# Tuning a nanobody against a thioredoxin family protein

The target is a thioredoxin family protein from Paenibacillus yanchengensis.

Target sequence: MSVVVLTESNFYSTIGTGVALVDFWAPWCGPCLIQLDVTEELDTEMGDDVVFGKVNIDEELDFVIELGVNAIPTIIIFKNGQPVDTMSGILSKAVLKQKLDSYL

Starting nanobody, numbered sequentially along the chain: EVQLVESGGGLVQPGGSLRLSCAASGGTLSDFVLGWFRQAPGKEREFVAAISGSAGRTAYADSVKGRFTISADNSKNTAYLQMNSLKPEDTAVYYCAKLGYYGWDDWGQGTLVTVSS

The two are predicted to dock like this:
């Protein structure tokens, strides 16, 4: 299962129930590409229990600013459509897995 | 580290227009999101507008929508803020900044815009 490409139009319907992890990135952001690899690995391991999505901030800039994202890479974990954790910078698979498990 | 230098500020009457420039060096404008912010005396710095240098997508604060236009000229490595229908409330020092890993960074020194009759 692939990480879902999220835009303003499908965002809330995609993350509205259960636990979701959203990875905010841009193609020119080297650290973001490292974080995306971790997100893809987590999707492979936990994709049956957690929805994994990614937002390209270059294409969704207005929406991203409205969400209050002011740094990249940024990960936001949602539970039932509500943000429960916001993290900037590169985060390891182990850290993210532990956090996701705590919200399940 | 990107260096950003603002210019184009000045004194203008209400209803007037100004175009601000933000010249970048030490980095390529198409490789980051550039934002304009402003700070009026005694107030906190507030977001004005942003542009993705690569994709050209934009965002605006509600208070400036329809009056201000952000743009970028990648061949000159410079972003612009066209400010029309200026109001006294737009009086501030205007700053540009780059979206970084821990927030907006690489702030310029600012350019003063005064809107007064």
């Amino acid at each position: 299962m692939s990480v879902v490409v999220l835009t303003e139009s499908n965002f809330y319907s995609t993350i509205g129930t259960g636990v979701a992890l959203v990875d905010f990135w841009a193609p020119w952001c080297g650290p973001c590409l490292i974080q995306l690899d971790v997100t893809e690995e987590l999707d492979t391991e936990m994709g049956d229990d957690v929805v994994f999505g990614k937002v390209n901030i270059d294409e969704e800039l207005d929406f991203v600013i409205e969400l209050g994202v002011n740094a990249i890479p940024t990960i936001i974990i949602f539970k039932n459509g509500q943000p429960v954790d916001t993290m900037s910078g590169i985060l390891s698979k182990a850290v993210l897995k532990q956090k996701l498990d705590s919200y399940l | 580290e990107v260096q950003l230098v603002e210019s184009g500020g000045g004194l203008v009457q209400p209803g007037g227009s100004l175009r601000l420039s933000c010249a970048a060096s030490g980095g390529t404008l198409s490789d980051f999101v550039l934002g304009w912010f402003r700070q009026a005396p005694g107030k906190e710095r507030e977001f004005v507008a942003a542009i993705s240098g690569s994709a050209g997508r934009t965002a605006y604060a509600d208070s400036v929508k329809g009056r201000f236009t952000i743009s970028a000229d990648n061949s000159k490595n410079t972003a612009y803020l066209q400010m029309n229908s200026l109001k006294p409330e737009d009086t501030a020092v205007y700053y540009c900044a780059k979206l970084g890993y821990y927030g907006w960074d690489d702030w310029g020194q600012g350019t003063l815009v005064t809107v007064s009759s």

All structures and binding outcomes here are computed predictions, and none comes from an assay.

## 1. Ile51 to Asn, Ala55 to Leu, Gly100 to Glu

With Ile51 to Asn, Ala55 to Leu and Gly100 to Glu, the binder is predicted to bind much more weakly than the parent, meaning the best design so far. In the parent, Ile51 of CDR2 grazes target Leu61, Ala55 rests on target Asp58, and Gly100 of CDR3 makes a backbone-to-backbone hydrogen bond with target Ile72. The mutant has no reliable docked structure. A glutamate could crowd that close backbone approach, but the three substitutions cannot be judged separately.

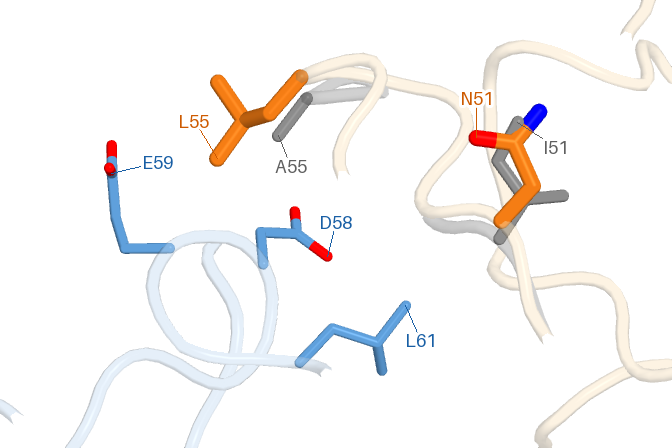
Ala55 to Leu and Ile51 to Asn near target Asp58, Glu59 and Leu61, with old side chains gray, new ones orange and target residues blue. In every panel, a dashed line is a polar contact in that particular model; the text follows the consensus of the predictions, so the two can differ.

## 2. Thr58 to Tyr

The Thr58 to Tyr mutant is predicted to bind far less strongly. Old and new side chains at this CDR2 position both just brush target Leu61 and Asp62, and binder Arg57 even gains a hydrogen bond to the backbone of target Glu59. The contacts do not explain the drop.

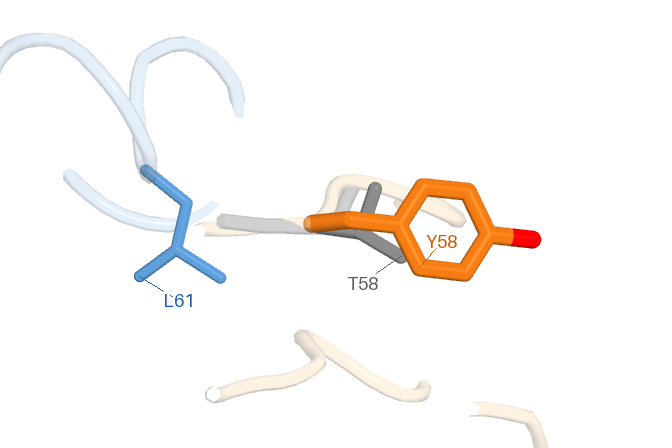
Thr58 to Tyr beside target Leu61.

## 3. Arg57 to Tyr

As for Arg57 to Tyr, the binder ends up with much worse predicted binding. The CDR2 arginine lies against target Asp58 and Glu59 and forms a salt bridge with the latter. With tyrosine, the binder cannot be placed with confidence. A bulky, rigid ring may be a poor match for this acidic loop.

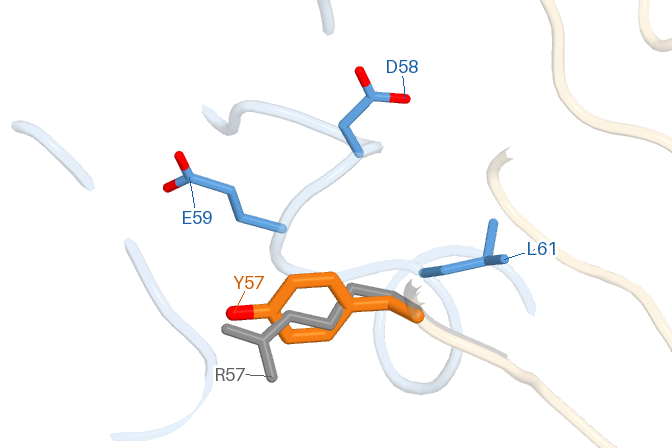
Arg57 to Tyr near target Asp58, Glu59 and Leu61.

## 4. Asp31 to Tyr, Val33 to Met, Tyr101 to Leu

Taken together, Asp31 to Tyr, Val33 to Met and Tyr101 to Leu appear to disfavor binding strongly in the model. In CDR1 of the parent, Asp31 skims target Trp28 and Val33 sits on target Leu61, while Tyr101 of CDR3 lies against target Pro31. No dependable complex emerges for the mutant. Aromatic rings pair well with proline, so losing Tyr101 is one plausible cause, though either CDR1 change could contribute.

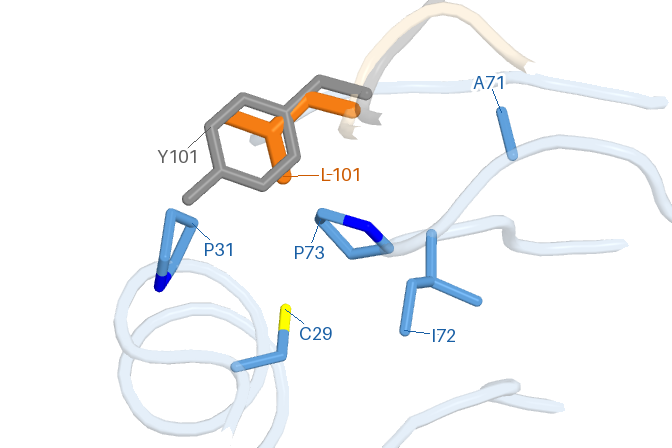
Tyr101 to Leu, laid onto the parent's pose, with target Cys29, Pro31, Ala71, Ile72 and Pro73.

## 5. Ala50 to Thr

With Ala50 to Thr, the binder is expected to bind much more weakly than the parent. This CDR2 alanine makes only slight contact with target Leu61, yet the mutant's placement becomes uncertain. Light contact need not mean spare room, and a larger, branched side chain may not fit here.

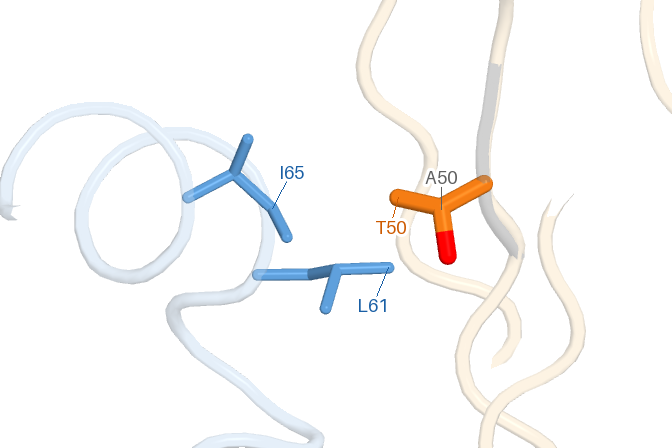
Ala50 to Thr, laid onto the parent's pose, near target Leu61 and Ile65.

## 6. Ala59 to Pro

The Ala59 to Pro mutant is predicted to bind far less strongly. Ala59 of CDR2 nestles against Leu61, Asp62 and Ile65 on a target helix, and the mutant yields no trustworthy pose. Proline adds bulk, removes a backbone NH and restricts the chain, any of which could upset so close a fit.

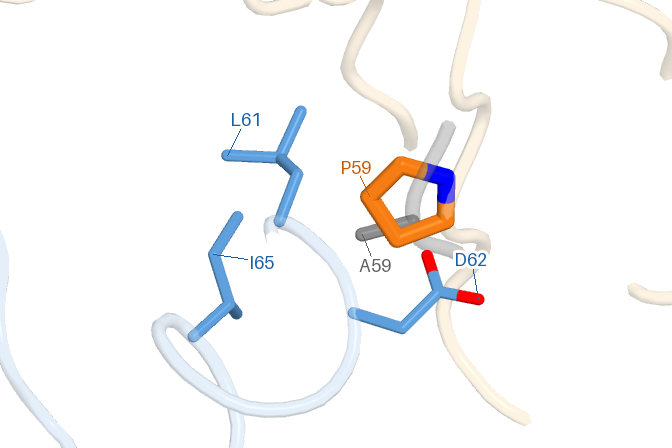
Ala59 to Pro facing target Leu61, Asp62 and Ile65.

## 7. Phe32 to Trp, Gly100 to Ser, Tyr102 to Trp

As for Phe32 to Trp, Gly100 to Ser and Tyr102 to Trp, predicted binding ends up much worse. In the parent, Phe32 of CDR1 leans on target Trp28, Gly100 bonds to the backbone of target Ile72, and Tyr102 of CDR3 grazes target Ala71. All three residues grow, and the docking becomes unreliable. As in mutant 1, Gly100 is replaced, which hints that it needs to stay small without proving it.

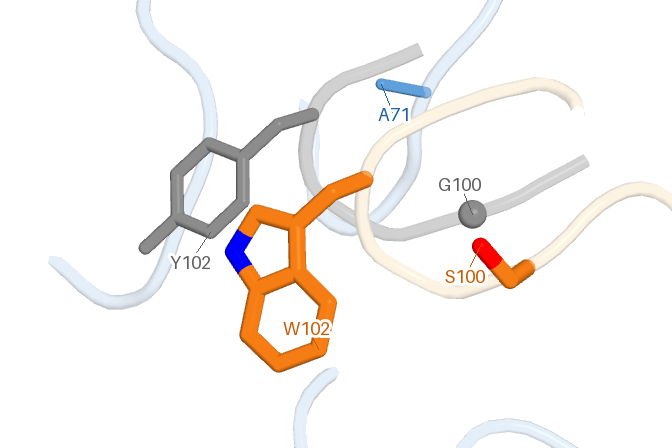
Tyr102 to Trp and Gly100 to Ser near target Ala71.

## 8. Ala50 to Leu, Ala59 to Lys, Leu99 to Ile

In combination, Ala50 to Leu, Ala59 to Lys and Leu99 to Ile appear strongly unfavorable for predicted binding. The parent's two alanines face the target helix around Leu61, and Leu99 of CDR3 contacts target Asn70. The mutant finds no convincing position on the target. Crowding at the helix would agree with mutants 5 and 6, although the isoleucine may also matter. The starting design remains the parent.

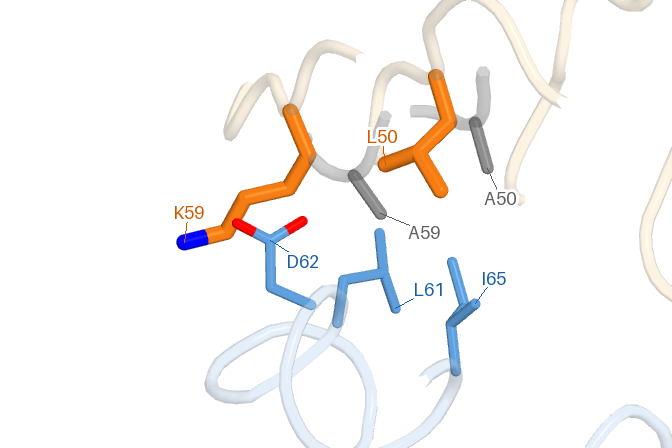
Ala59 to Lys and Ala50 to Leu near target Leu61, Asp62 and Ile65.

## 9. Phe32 to Asn

With Phe32 to Asn, the binder is predicted to bind more strongly than the parent. The phenylalanine presses on target Trp28, whereas the asparagine hardly reaches it. Binder Asp31 now packs against that tryptophan, and binder Leu99 gains contact with target Ile72. Removing the ring may let CDR1 and CDR3 settle closer to the target. Asn32 is carried forward.

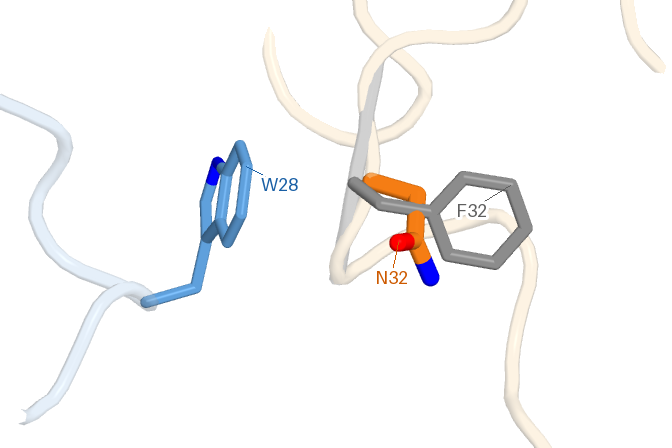
Phe32 to Asn beside target Trp28.

## 10. Asp31 to Pro

The Asp31 to Pro mutant is expected to bind less strongly. The binder's new proline keeps the contact with target Trp28 and adds a hydrogen bond to it through the backbone, and binder Asn32 also packs there. However, binder Leu99 loses target Ala71 and Ile72, and the backbone bond from Gly100 to Ile72 disappears. The gain in CDR1 seems to cost a more valuable grip in CDR3, and Asp31 stays.

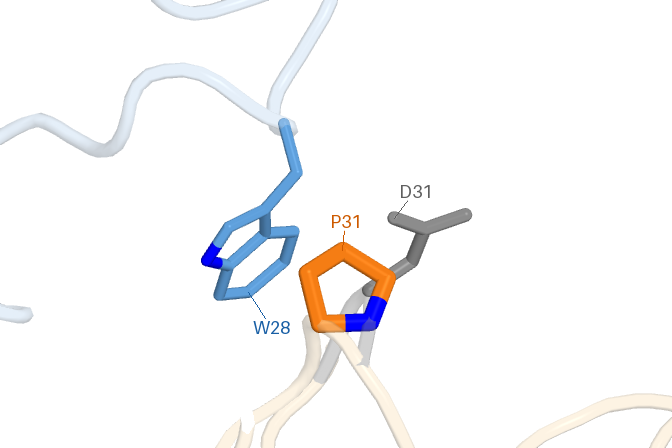
Asp31 to Pro beside target Trp28.

## 11. Gly103 to Ile

As for Gly103 to Ile, the binder ends up far worse in predicted binding. This CDR3 glycine only skims target Asn70 and Ala71, but the mutant has no well-defined pose. Glycine allows backbone angles that isoleucine resists, so the substitution may distort the loop or simply crowd the target.

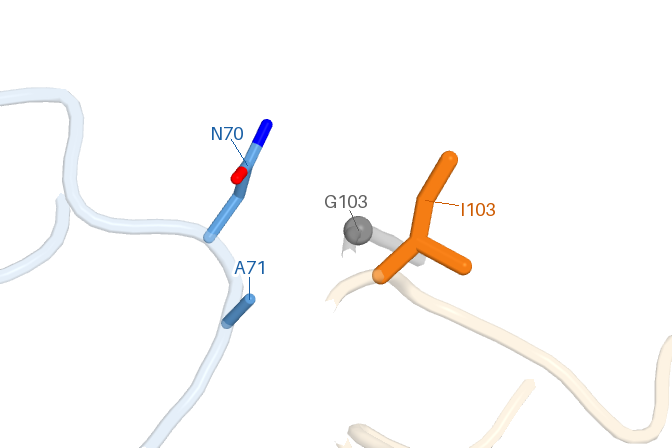
Gly103 to Ile near target Asn70 and Ala71.

## 12. Tyr102 to Ser

Taken on its own, Tyr102 to Ser appears to be binding-neutral in the model. In the current parent, the tyrosine lies on target Ser88 and Gly89, while the serine merely brushes target Ala71. The ring's contacts therefore seem to contribute little. With no clear gain, Tyr102 is retained.

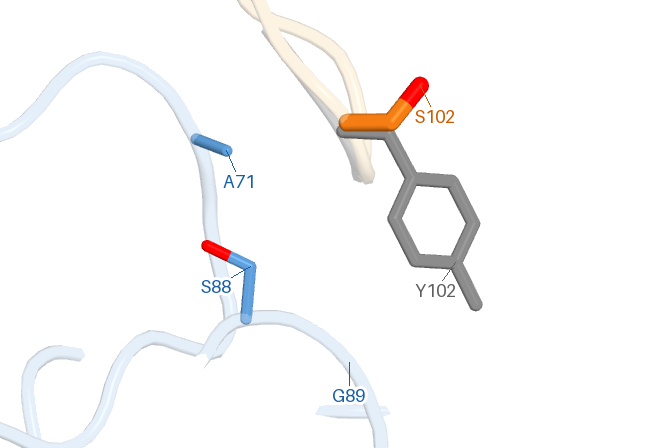
Tyr102 to Ser with target Ala71, Ser88 and Gly89.

## 13. Leu99 to Met

With Leu99 to Met, the binder is expected to bind more strongly than the parent. Both residues pack against target Asn70, Ala71 and Ile72, so no new partner accounts for the gain. Methionine is unbranched and flexible, and may follow the shape of this loop more closely. Met99 joins Asn32 in the parent.

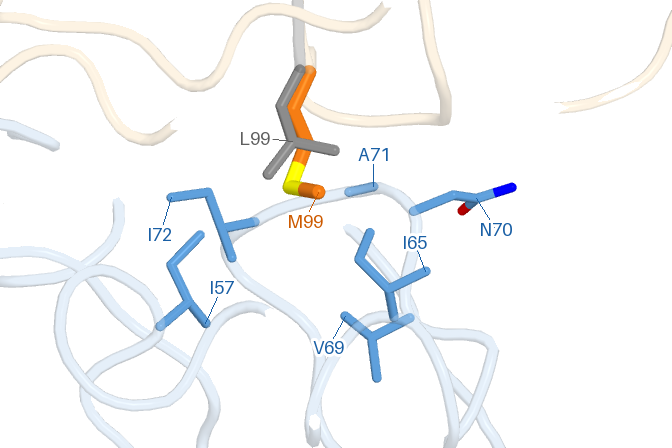
Leu99 to Met among target Ile57, Ile65, Val69, Asn70, Ala71 and Ile72.

## 14. Ala55 to Arg

The Ala55 to Arg mutant is predicted to bind less strongly. The arginine keeps alanine's contact with target Asp58 and adds a salt bridge to target Glu59, so the contacts alone would suggest a gain. Binder Arg57 already pairs with that glutamate, and a second positive charge may not repay the cost of shedding water and ordering a long side chain. The parent is unchanged.

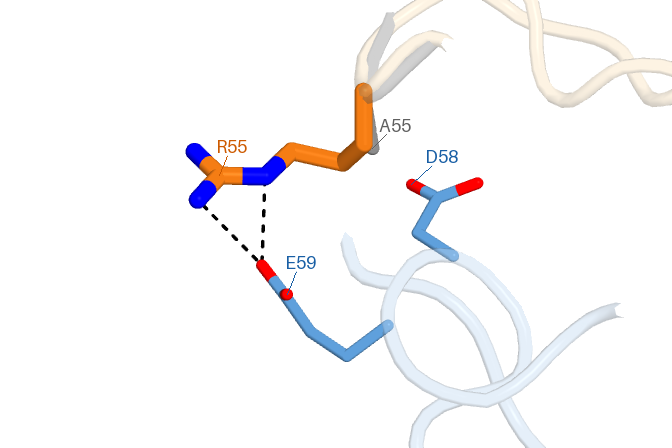
Ala55 to Arg near target Asp58 and Glu59.

## 15. Ser30 to Ile, Val33 to Ile, Tyr102 to His

As for Ser30 to Ile, Val33 to Ile and Tyr102 to His, the binder is predicted to bind about as well as before. Position 30 in CDR1 grazes target Trp28 with either side chain. Binder Ile33 keeps valine's contact with target Leu61 and extends to Trp28 and Ile57, while binder His102 trades packing on target Ser88 and Gly89 for light touches on Ala71 and Ser88. The effects may be small or may cancel, and none of these substitutions is kept.

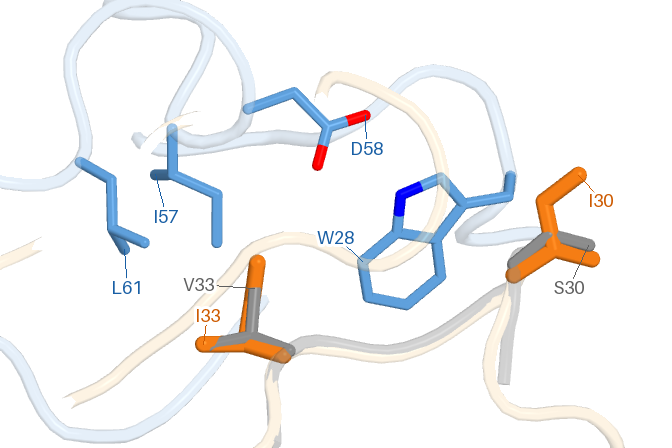
Val33 to Ile and Ser30 to Ile with target Trp28, Ile57, Asp58 and Leu61.

## 16. Ser54 to Ala, Ala55 to Leu, Arg57 to Asn

As a set, Ser54 to Ala, Ala55 to Leu and Arg57 to Asn appear to favor binding in the model. In CDR2, Ala54 gives up serine's hydrogen bond to target Asp58, and Leu55 spreads from Asp58 onto Glu59. Asn57 replaces the salt bridge to target Glu59 with a hydrogen bond to the backbone of Asp58. Elsewhere, binder Val33 gains contact with target Ile57, and binder Trp104 makes a backbone-to-backbone hydrogen bond with target Asn70.

No single substitution can take the credit, and all three are kept. The result does suggest that the salt bridge is dispensable, and that Leu55 alone is unlikely to explain mutant 1.

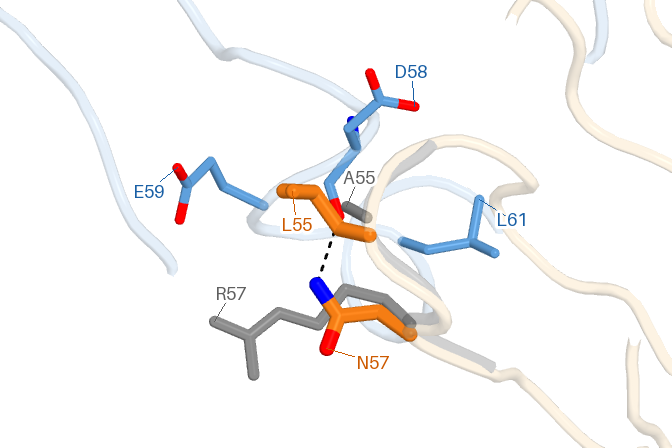
Arg57 to Asn and Ala55 to Leu against target Asp58, Glu59 and Leu61.

## What this target wants from a binder

The best design is mutant 16, which differs from the start at Asn32, Ala54, Leu55, Asn57 and Met99. It has a confidently modelled interface and is predicted to bind far better than the starting nanobody.

Final sequence: EVQLVESGGGLVQPGGSLRLSCAASGGTLSDNVLGWFRQAPGKEREFVAAISGALGNTAYADSVKGRFTISADNSKNTAYLQMNSLKPEDTAVYYCAKMGYYGWDDWGQGTLVTVSS

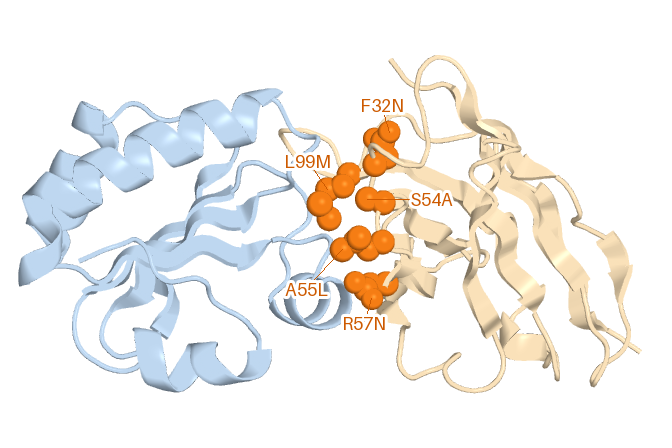
The final complex, with the target pale blue, the binder pale orange and side chains that differ from the start as orange spheres.

Along the target loop from Asn70 to Ile72, the predictions favor a close CDR3 fit: flexible, nonpolar Met99, glycine at 100 and 103, and backbone hydrogen bonds from Gly100 and Trp104. Binder Tyr101 covers target Pro31, though it is never tested alone. Position 102 tolerates smaller residues.

At the target helix carrying Leu61, Asp62 and Ile65, the predictions favor small alanines at binder positions 50 and 59, with nonpolar Val33 and framework Phe47 packing alongside. Near target Trp28, they favor keeping binder Asp31 and placing asparagine rather than phenylalanine at 32.

At target Asp58 and Glu59, the favored arrangement is uncharged, combining hydrogen bonds from binder Ser52 and Asn57 with packing from Leu55. The predictions argue against arginine at binder position 55, tyrosine at 57 or 58, proline at 31 or 59, and added bulk at 50 or 103. They also warn against gaining a local contact at the expense of CDR3's hold on the target backbone.